A nanobody against norbelladine O-methyltransferase

We start with a nanobody that rests its second and third binding loops, CDR2 and CDR3, against helices and loops of norbelladine O-methyltransferase from flowering plants. Every structure here is modelled, and every statement about binding is a prediction from it, with nothing measured.

The target is: MQYILQTSVYPREHEQLKALREETMHHRWAVMSVPPDEGRLLSLLLKLMNAKKTIEVGVFTGYSLLTTALALPKDGKITAIDIDKSNYETIGRKYAQRAGVEDKIEFIESEALSVLDKLVLELKEDELFDFAFVDADKANYTNYHERLLKLVRIGGVIMYDNTLWGGSVLAPANSKVDRETDGIIRINKQLAVDPRIEISQVCIGDGVTICMRIA

The starting binder is: QVQLVESGGGLVQAGGSLRLSCAVSGRTSSVAAVGWFRQAPGKEREFVAGIDLRYGYTYVADSAKGRFTISRDNAKNSVYLQMDSLKPEDTALYYCAASGRYGRYYLDDEEEYDYWGQGTQVTVSS

Predicted starting complex, target first:
């Protein structure tokens, strides 16, 4: 772990991303932030597919949001959704401003399902997103999946964070698990058999499942 | 199996400093986080500070913020609690604890910690 961070992440990490991470790392909820090696993967995926229009469900202090804003072209746009804007407003927003990318970000403080439902009704085929990043309440991942498959274009990507959930997904069948763990087990089972996507799950951060929409 | 051994406790005057050490042994590659907790006589055990061993995230309880620092030495499989500006109310039995399961929630959640040391006594005289 430390070798990968020192050789492939920290030397080239953008100065505002570093500052954001360093301010976040002493927060009570810091372990919930997107780790910087996962941020590098996110950035490269966005650049490889030439993404311009993205949606992010769950922001916290904004490490993944700033990573995305830096990776998108100058005219790129991000729809960011979090039920609580305060962590971004008090911590991450100033770094997006200093990096000159805040104009790419439309932040919506709302429960995410209502925003996604409205977008499903309103967006036309040529207005679909290239990329979706999901890092919010795990119990709703299956609900987010059904909406995002209508909102992300064919050939576009949905990236689910935390899909290993500290290893809790290995709980024996029929054992009682908390609501968040149950949600991750359910989305993993759904993704494994969903014919509308191709997937790869990667052991980075707390597990990431990358889904490409194919139908 | 993970074992934890605390050291560095003792008697110190108010305003003084101590450094506690938590030596981690056994299946150390399965340890994702280490926390320090303390229990004064007649009180419930309370969180002091915690560290995530993968990315170095730290959190310090409000009562200790600015005075205590948690750090790690991966080569020695050890976690340290540097305690400065000690007060008589810091007098307690100090435990280190380890999570074998990476806690995605809070470093200060006692229920996330599966392994516990025996504790080391810190006594701060006025």
């Amino acid at each position: 772990m430390q070798y990968i961070l020192q050789t492939s992440v920290y030397p080239r990490e953008h100065e505002q991303l570093k500052a954001l991470r360093e301010e976040t790392m002493h927060h009570r909820w810091a372990v919930m932030s997107v780790p910087p090696d996962e941020g590098r993967l996110l950035s490269l995926l966005l650049k490889l597919m030439n993404a311009k229009k993205t949606i992010e469900v769950g922001v916290f202090t904004g490490y993944s949001l700033l990573t995305t804003a830096l990776a998108l072209p100058k005219d790129g746009k991000i729809t960011a959704i979090d039920i609580d804007k305060s962590n971004y407003e008090t911590i991450g927003r100033k770094y997006a401003q200093r990096a000159g990318v805040e104009d790419k970000i439309e932040f919506i403080e709302s429960e995410a399902l209502s925003v996604l439902d409205k977008l499903v009704l309103e967006l036309k085929e040529d207005e679909l997103f290239d990329f979706a990043f999901v890092d919010a309440d795990k119990a709703n991942y299956t609900n987010y999946h059904e909406r995002l498959l209508k909102l992300v274009r064919i050939g576009g990507v949905i990236m689910y964070d935390n899909t290993l959930w500290g290893g809790s997904v290995l709980a024996p069948a029929n054992s009682k698990v908390d609501r968040e763990t149950d949600g991750i087990i359910r989305i993993n089972k759904q993704l494994a058999v969903d014919p509308r996507i191709e997937i790869s799950q990667v052991c980075i951060g707390d597990g990431v499942t990358i889904c490409m929409r194919i139908a | 199996q993970v074992q934890l051994v605390e050291s560095g406790g003792g008697l110190v005057q108010a305003g003084g400093s101590l450094r506690l050490s938590c030596a981690v042994s056994g299946r150390t590659s399965s340890v994702a986080a280490v926390g320090w907790f303390r229990q004064a006589p007649g009180k419930e055990r309370e969180f002091v500070a915690g560290i995530d061993l993968r990315y170095g995230y730290t959190y310090v309880a409000d009562s200790a913020k600015g005075r205590f620092t948690i750090s790690r030495d991966n080569a020695k499989n050890s976690v340290y609690l540097q305690m400065d500006s000690l007060k008589p109310e810091d007098t307690a039995l100090y435990y280190c604890a380890a999570s074998g399961r990476y806690g995605r929630y809070y470093l200060d959640d006692e229920e996330e910690y599966d392994y516990w040391g025996q504790g080391t006594q810190v006594t701060v005289s006025s």

Numbering runs sequentially along each chain, without an antibody scheme. In the binder's CDR2, Tyr55 and Tyr57 lie against the target and hydrogen-bond to its Asp37 and Ser33, respectively. The binder's Tyr59, Tyr106 and Asp108 gather around target Arg28. Each mutant is made from the best design so far, which we call the template.

The first mutant, bearing serine in place of Leu107 in CDR3, is predicted to engage the target less tightly than the template does. Leucine lies against target Val31, whereas the mutant cannot be placed reliably. A small polar side chain is probably a poor replacement for that hydrophobic one.

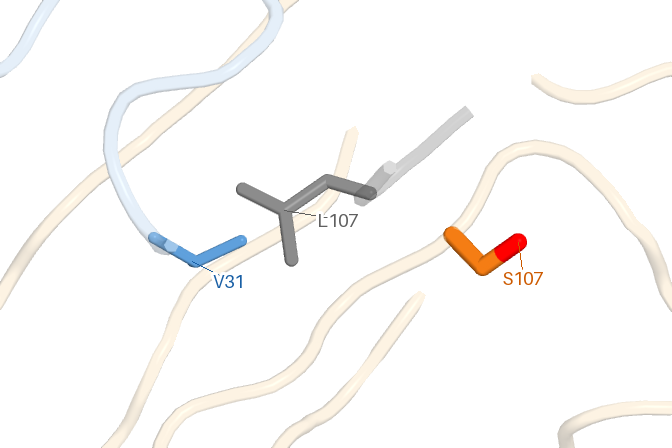
Serine in place of Leu107 near target Val31, with the old side chain gray, the new one orange and the target blue. Only one of the repeated predictions is pictured each time, with dashes for its possible hydrogen bonds; the description keeps to bonds found in a majority of the models.

Threonine, tryptophan and phenylalanine in place of Tyr102, Gly103 and Arg104 would, on this prediction, make binding about the same. Position 102 still only grazes the target. Tryptophan reaches target Val31, Pro35, Gly205 and Asp206, far more than glycine does, and position 104 trades target Trp165 for Val31. Binder Tyr105 gains a hydrogen bond to target Asp206, but binder Arg54 loses its bond to Gly205 and Tyr106 leaves Arg28. Gains and losses may cancel, and we keep the template.

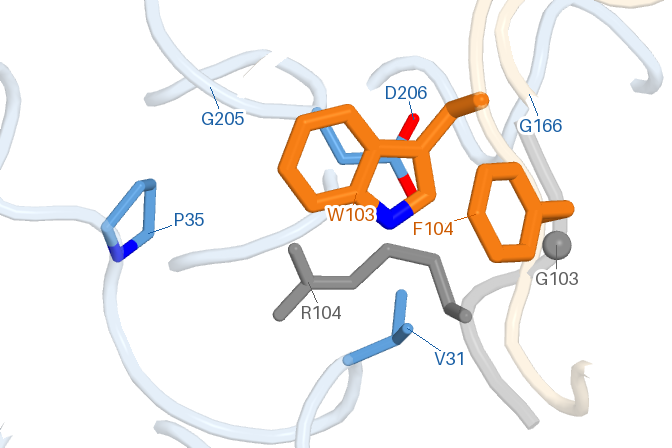
Tryptophan and phenylalanine in place of Gly103 and Arg104, with the old binder laid onto the new pose near target Val31, Pro35 and Asp206.

The model says that lysines in place of Arg54 and Tyr59, with phenylalanine in place of Arg104, weaken the interface. The original residues meet the target's Gly205 backbone, Arg28 and Trp165, respectively. Lysine beside Arg28 might be repelled, but with no dependable pose and three substitutions at once, we cannot assign blame.

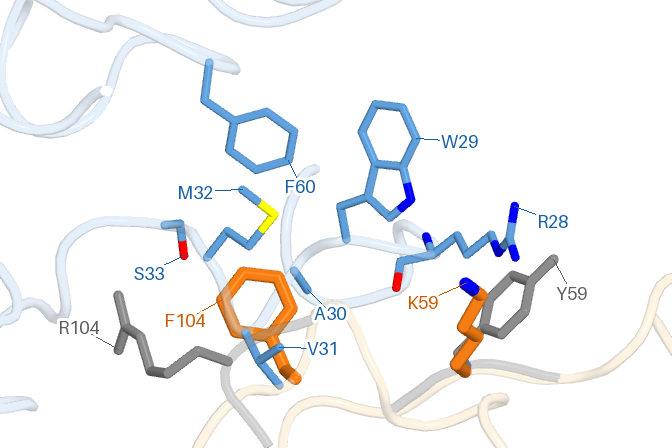
Phenylalanine and lysine in place of Arg104 and Tyr59, laid onto the template's pose beside target Arg28 through Ser33.

Now we put lysine in place of Tyr57 in CDR2, and predicted binding is impaired. The tyrosine ring covers target Met25, Ala30 and Val31, and the residue hydrogen-bonds to Ser33. The mutant's placement is uncertain, but a flexible charged chain seems ill suited to this largely nonpolar patch.

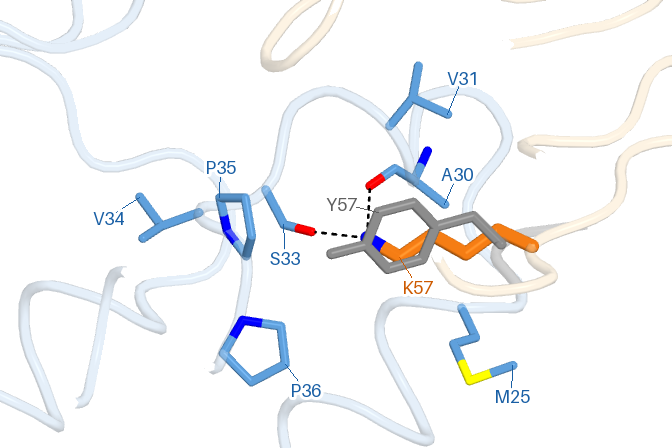
Lysine in place of Tyr57, with target Met25, Ala30, Val31 and Ser33.

For arginine, glutamate and alanine in place of Tyr102, Arg104 and Tyr106, the predicted change in binding is an increase. Glu104 keeps the contact with target Trp165, adds Met32 and forms a salt bridge with Lys138, although it also sits near the negative Asp135. Alanine still touches target Arg28 and Trp29, Arg102 only brushes the surface, and binder Leu107 gains a backbone hydrogen bond with Arg28. The salt bridge is a tempting explanation, but it is not tested alone. This mutant becomes the template.

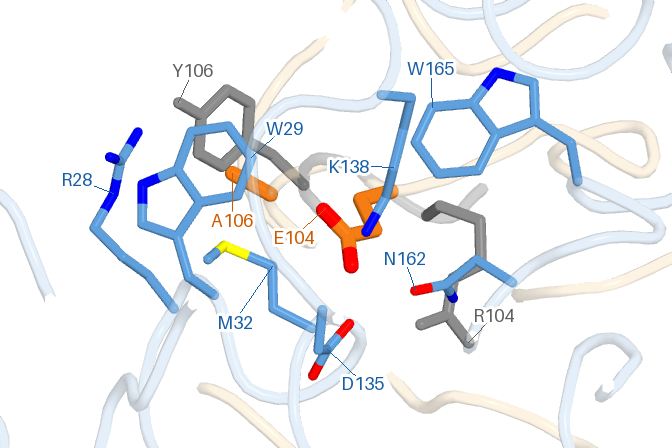
Glutamate and alanine in place of Arg104 and Tyr106, with target Arg28, Trp29, Met32, Asp135, Lys138 and Trp165.

The binder bearing isoleucine, leucine and glutamine in place of Arg54, Tyr57 and Tyr59 is predicted to hold the target far less tightly than the template does. No convincing pose emerges. The old residues supply hydrogen bonds to target Gly205 and Ser33 and rings against Val31 and Arg28, so CDR2 plausibly loses both polar anchors and flat surfaces.

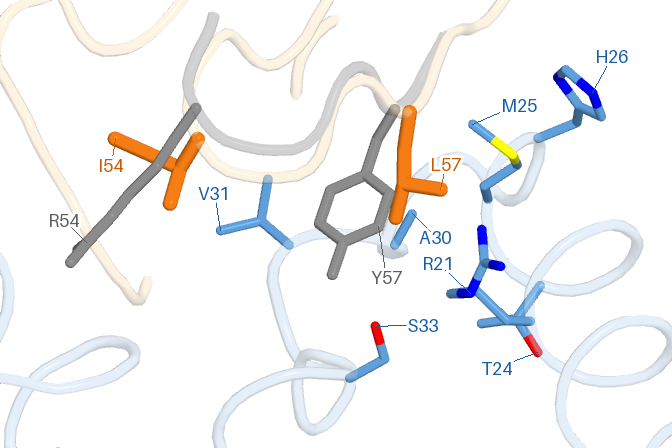
Leucine and isoleucine in place of Tyr57 and Arg54, laid onto the template's pose with target Met25, Ala30, Val31 and Ser33.

On this prediction, methionine, tryptophan and tyrosine in place of Glu104, Ala106 and Asp108 would make binding much weaker. These CDR3 substitutions remove the acids that pair with target Lys138 and Arg28, and add a large ring where alanine meets Trp29. Lost charge pairing may matter, though the model cannot settle where this mutant sits.

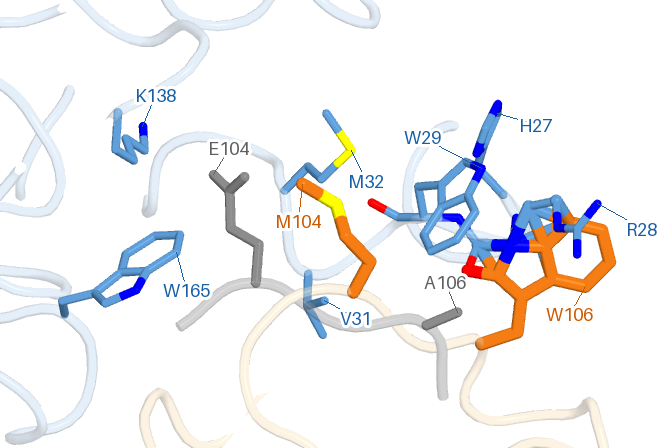
Methionine and tryptophan in place of Glu104 and Ala106, with target Arg28, Trp29, Lys138 and Trp165.

The model says that aspartate, leucine and proline in place of Gly56, Ala106 and Leu107 greatly weaken the interface. In the template, the glycine skims target Met25, the alanine touches Arg28 and Trp29, and the leucine bonds backbone to backbone with Arg28. Proline has no amide hydrogen to donate, and replacing glycine restricts a loop's shape. Either could hurt, but we have no trustworthy pose to check.

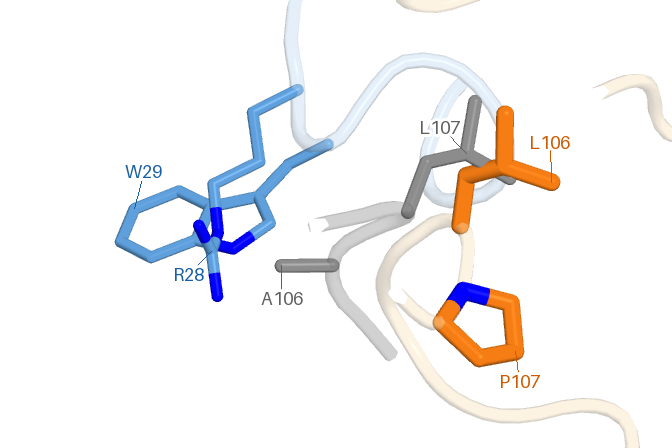
Leucine and proline in place of Ala106 and Leu107, with target Arg28 and Trp29.

We put serine, threonine and tyrosine in place of Tyr57, Arg101 and Asp108, and what follows is a large predicted impairment. The binder gives up its ring on target Met25, Ala30 and Val31, the arginine against Gly166 and the acid paired with Arg28. It finds no clear position, and these losses may compound.

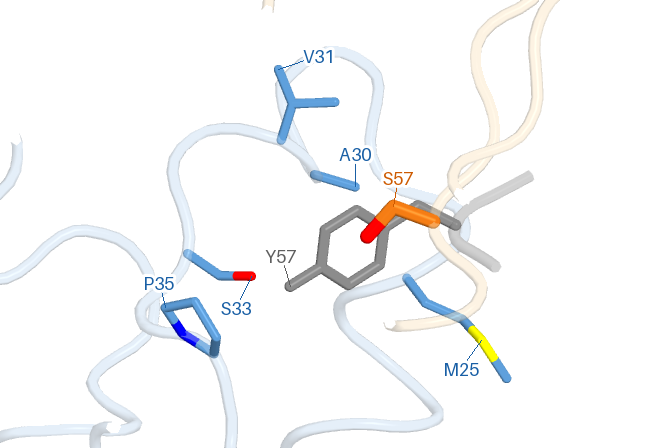
Serine in place of Tyr57, with target Met25, Ala30, Val31 and Ser33.

For isoleucine in place of Leu107, the computed change in binding is essentially none. The hydrogen bond to target Arg28 survives, as it uses only backbone atoms. Taken with the earlier serine, this suggests that hydrophobic character matters more here than exact branching. The template keeps leucine.

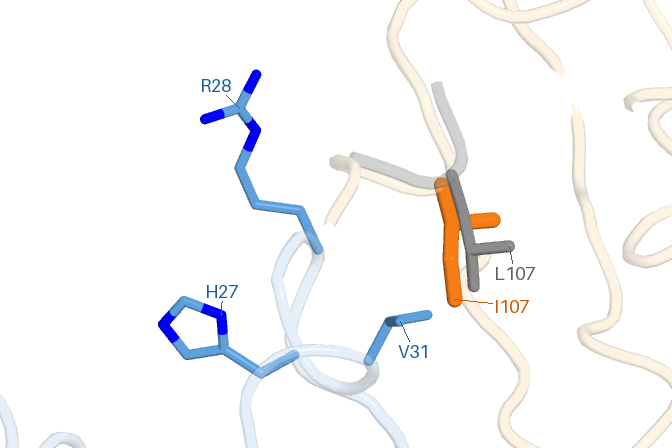
Isoleucine in place of Leu107, with target His27, Arg28 and Val31.

The binder bearing threonine in place of Asp108 is expected to engage less tightly than the template. Aspartate forms a salt bridge with target Arg28, while neutral threonine makes no lasting contact, and binder Ala106 slips off Arg28 too. This single substitution is direct support for the value of an acid here.

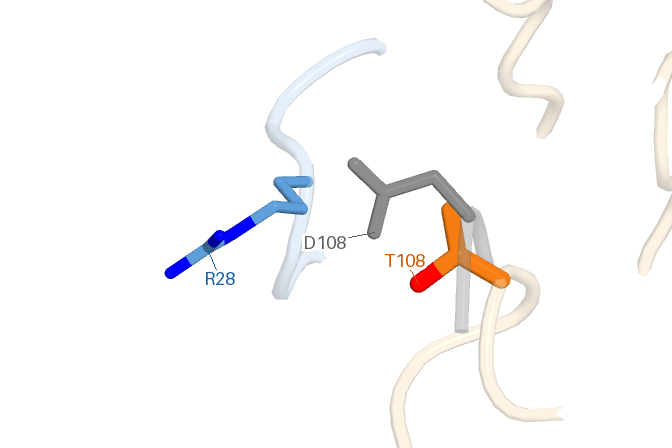
Threonine in place of Asp108, with target Arg28.

Asparagine in place of Ser99 would, by prediction, make binding stronger. Neither residue keeps in touch with the target, so the contacts do not explain the gain. An effect on the shape of CDR3 is possible. We carry asparagine into the template.

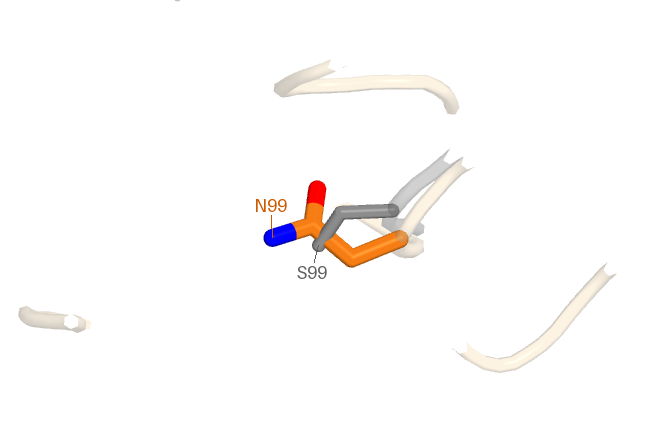
Asparagine in place of Ser99, with no target residue close enough to draw.

The model says that serine, arginine and phenylalanine in place of Gly103, Glu104 and Ala106 leave the interface about as strong. Notice the charge swap: arginine pairs with target Asp135 and sits near the positive Lys138, mirroring glutamate. Serine rests on target Trp165, phenylalanine adds Met32, and binder Tyr59 reaches His27. Meanwhile, binder Arg54 loses packing against target Met1 and Gly205, and Tyr57 loses its bond to Ser33. The exchanges appear to balance, and the template stays.

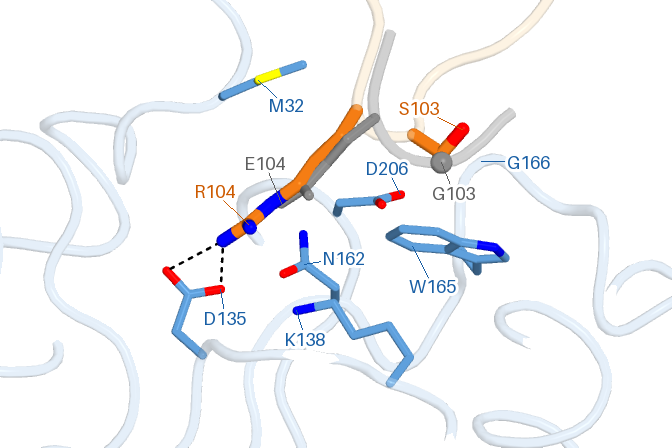
Arginine and serine in place of Glu104 and Gly103, with target Asp135, Lys138 and Trp165.

We put glutamate in place of Asp52 in CDR2, and predicted binding is enhanced. Both acids touch target Val31, while over in CDR3, Arg101 gains contact with target Gly167. The longer side chain may adjust how the binder sits, though its own contacts do not explain the result. This mutant becomes the template.

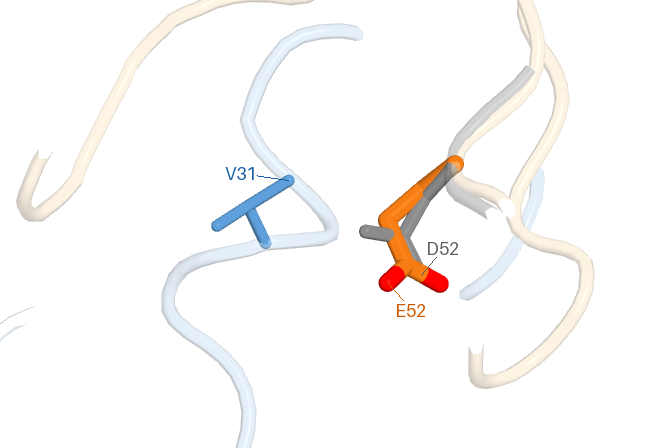
Glutamate in place of Asp52, with target Val31.

That gives us the best design overall, carrying Glu52, Asn99, Arg102, Glu104 and Ala106. It is predicted to bind far better than the start, with moderate confidence in the modelled interface.

Its sequence is: QVQLVESGGGLVQAGGSLRLSCAVSGRTSSVAAVGWFRQAPGKEREFVAGIELRYGYTYVADSAKGRFTISRDNAKNSVYLQMDSLKPEDTALYYCAANGRRGEYALDDEEEYDYWGQGTQVTVSS

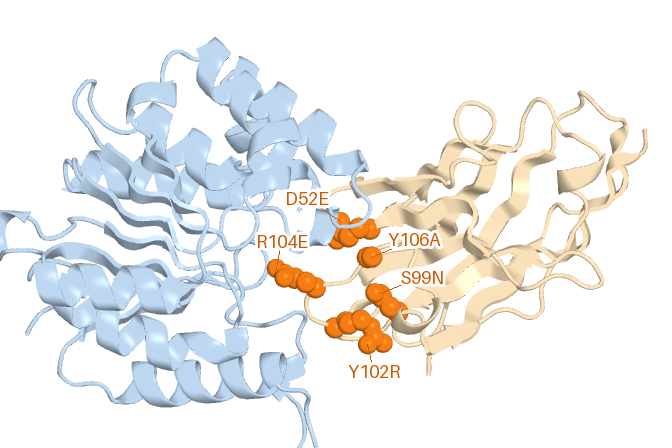
The whole final complex, with the target pale blue, the binder pale orange and side chains that differ from the start as orange spheres.

So what does this target want? In CDR2, the predictions favor tyrosine at 57 against target Met25, Ala30 and Val31, and glutamate over aspartate at 52. Binder Arg54, Tyr55, Thr58 and Tyr59 fill out that surface, although none is tested alone. In CDR3, they favor an acid at 108 for target Arg28, leucine or isoleucine at 107, and asparagine at 99, away from the contact surface.

Binder position 104 faces both an acid and a base, so either charge can find a partner, and 106 can accommodate alanine or phenylalanine, each judged only alongside other substitutions. The predictions advise against lysine at 57, serine at 107, losing the negative charge at 108, and replacing several of the CDR2 contact residues at once.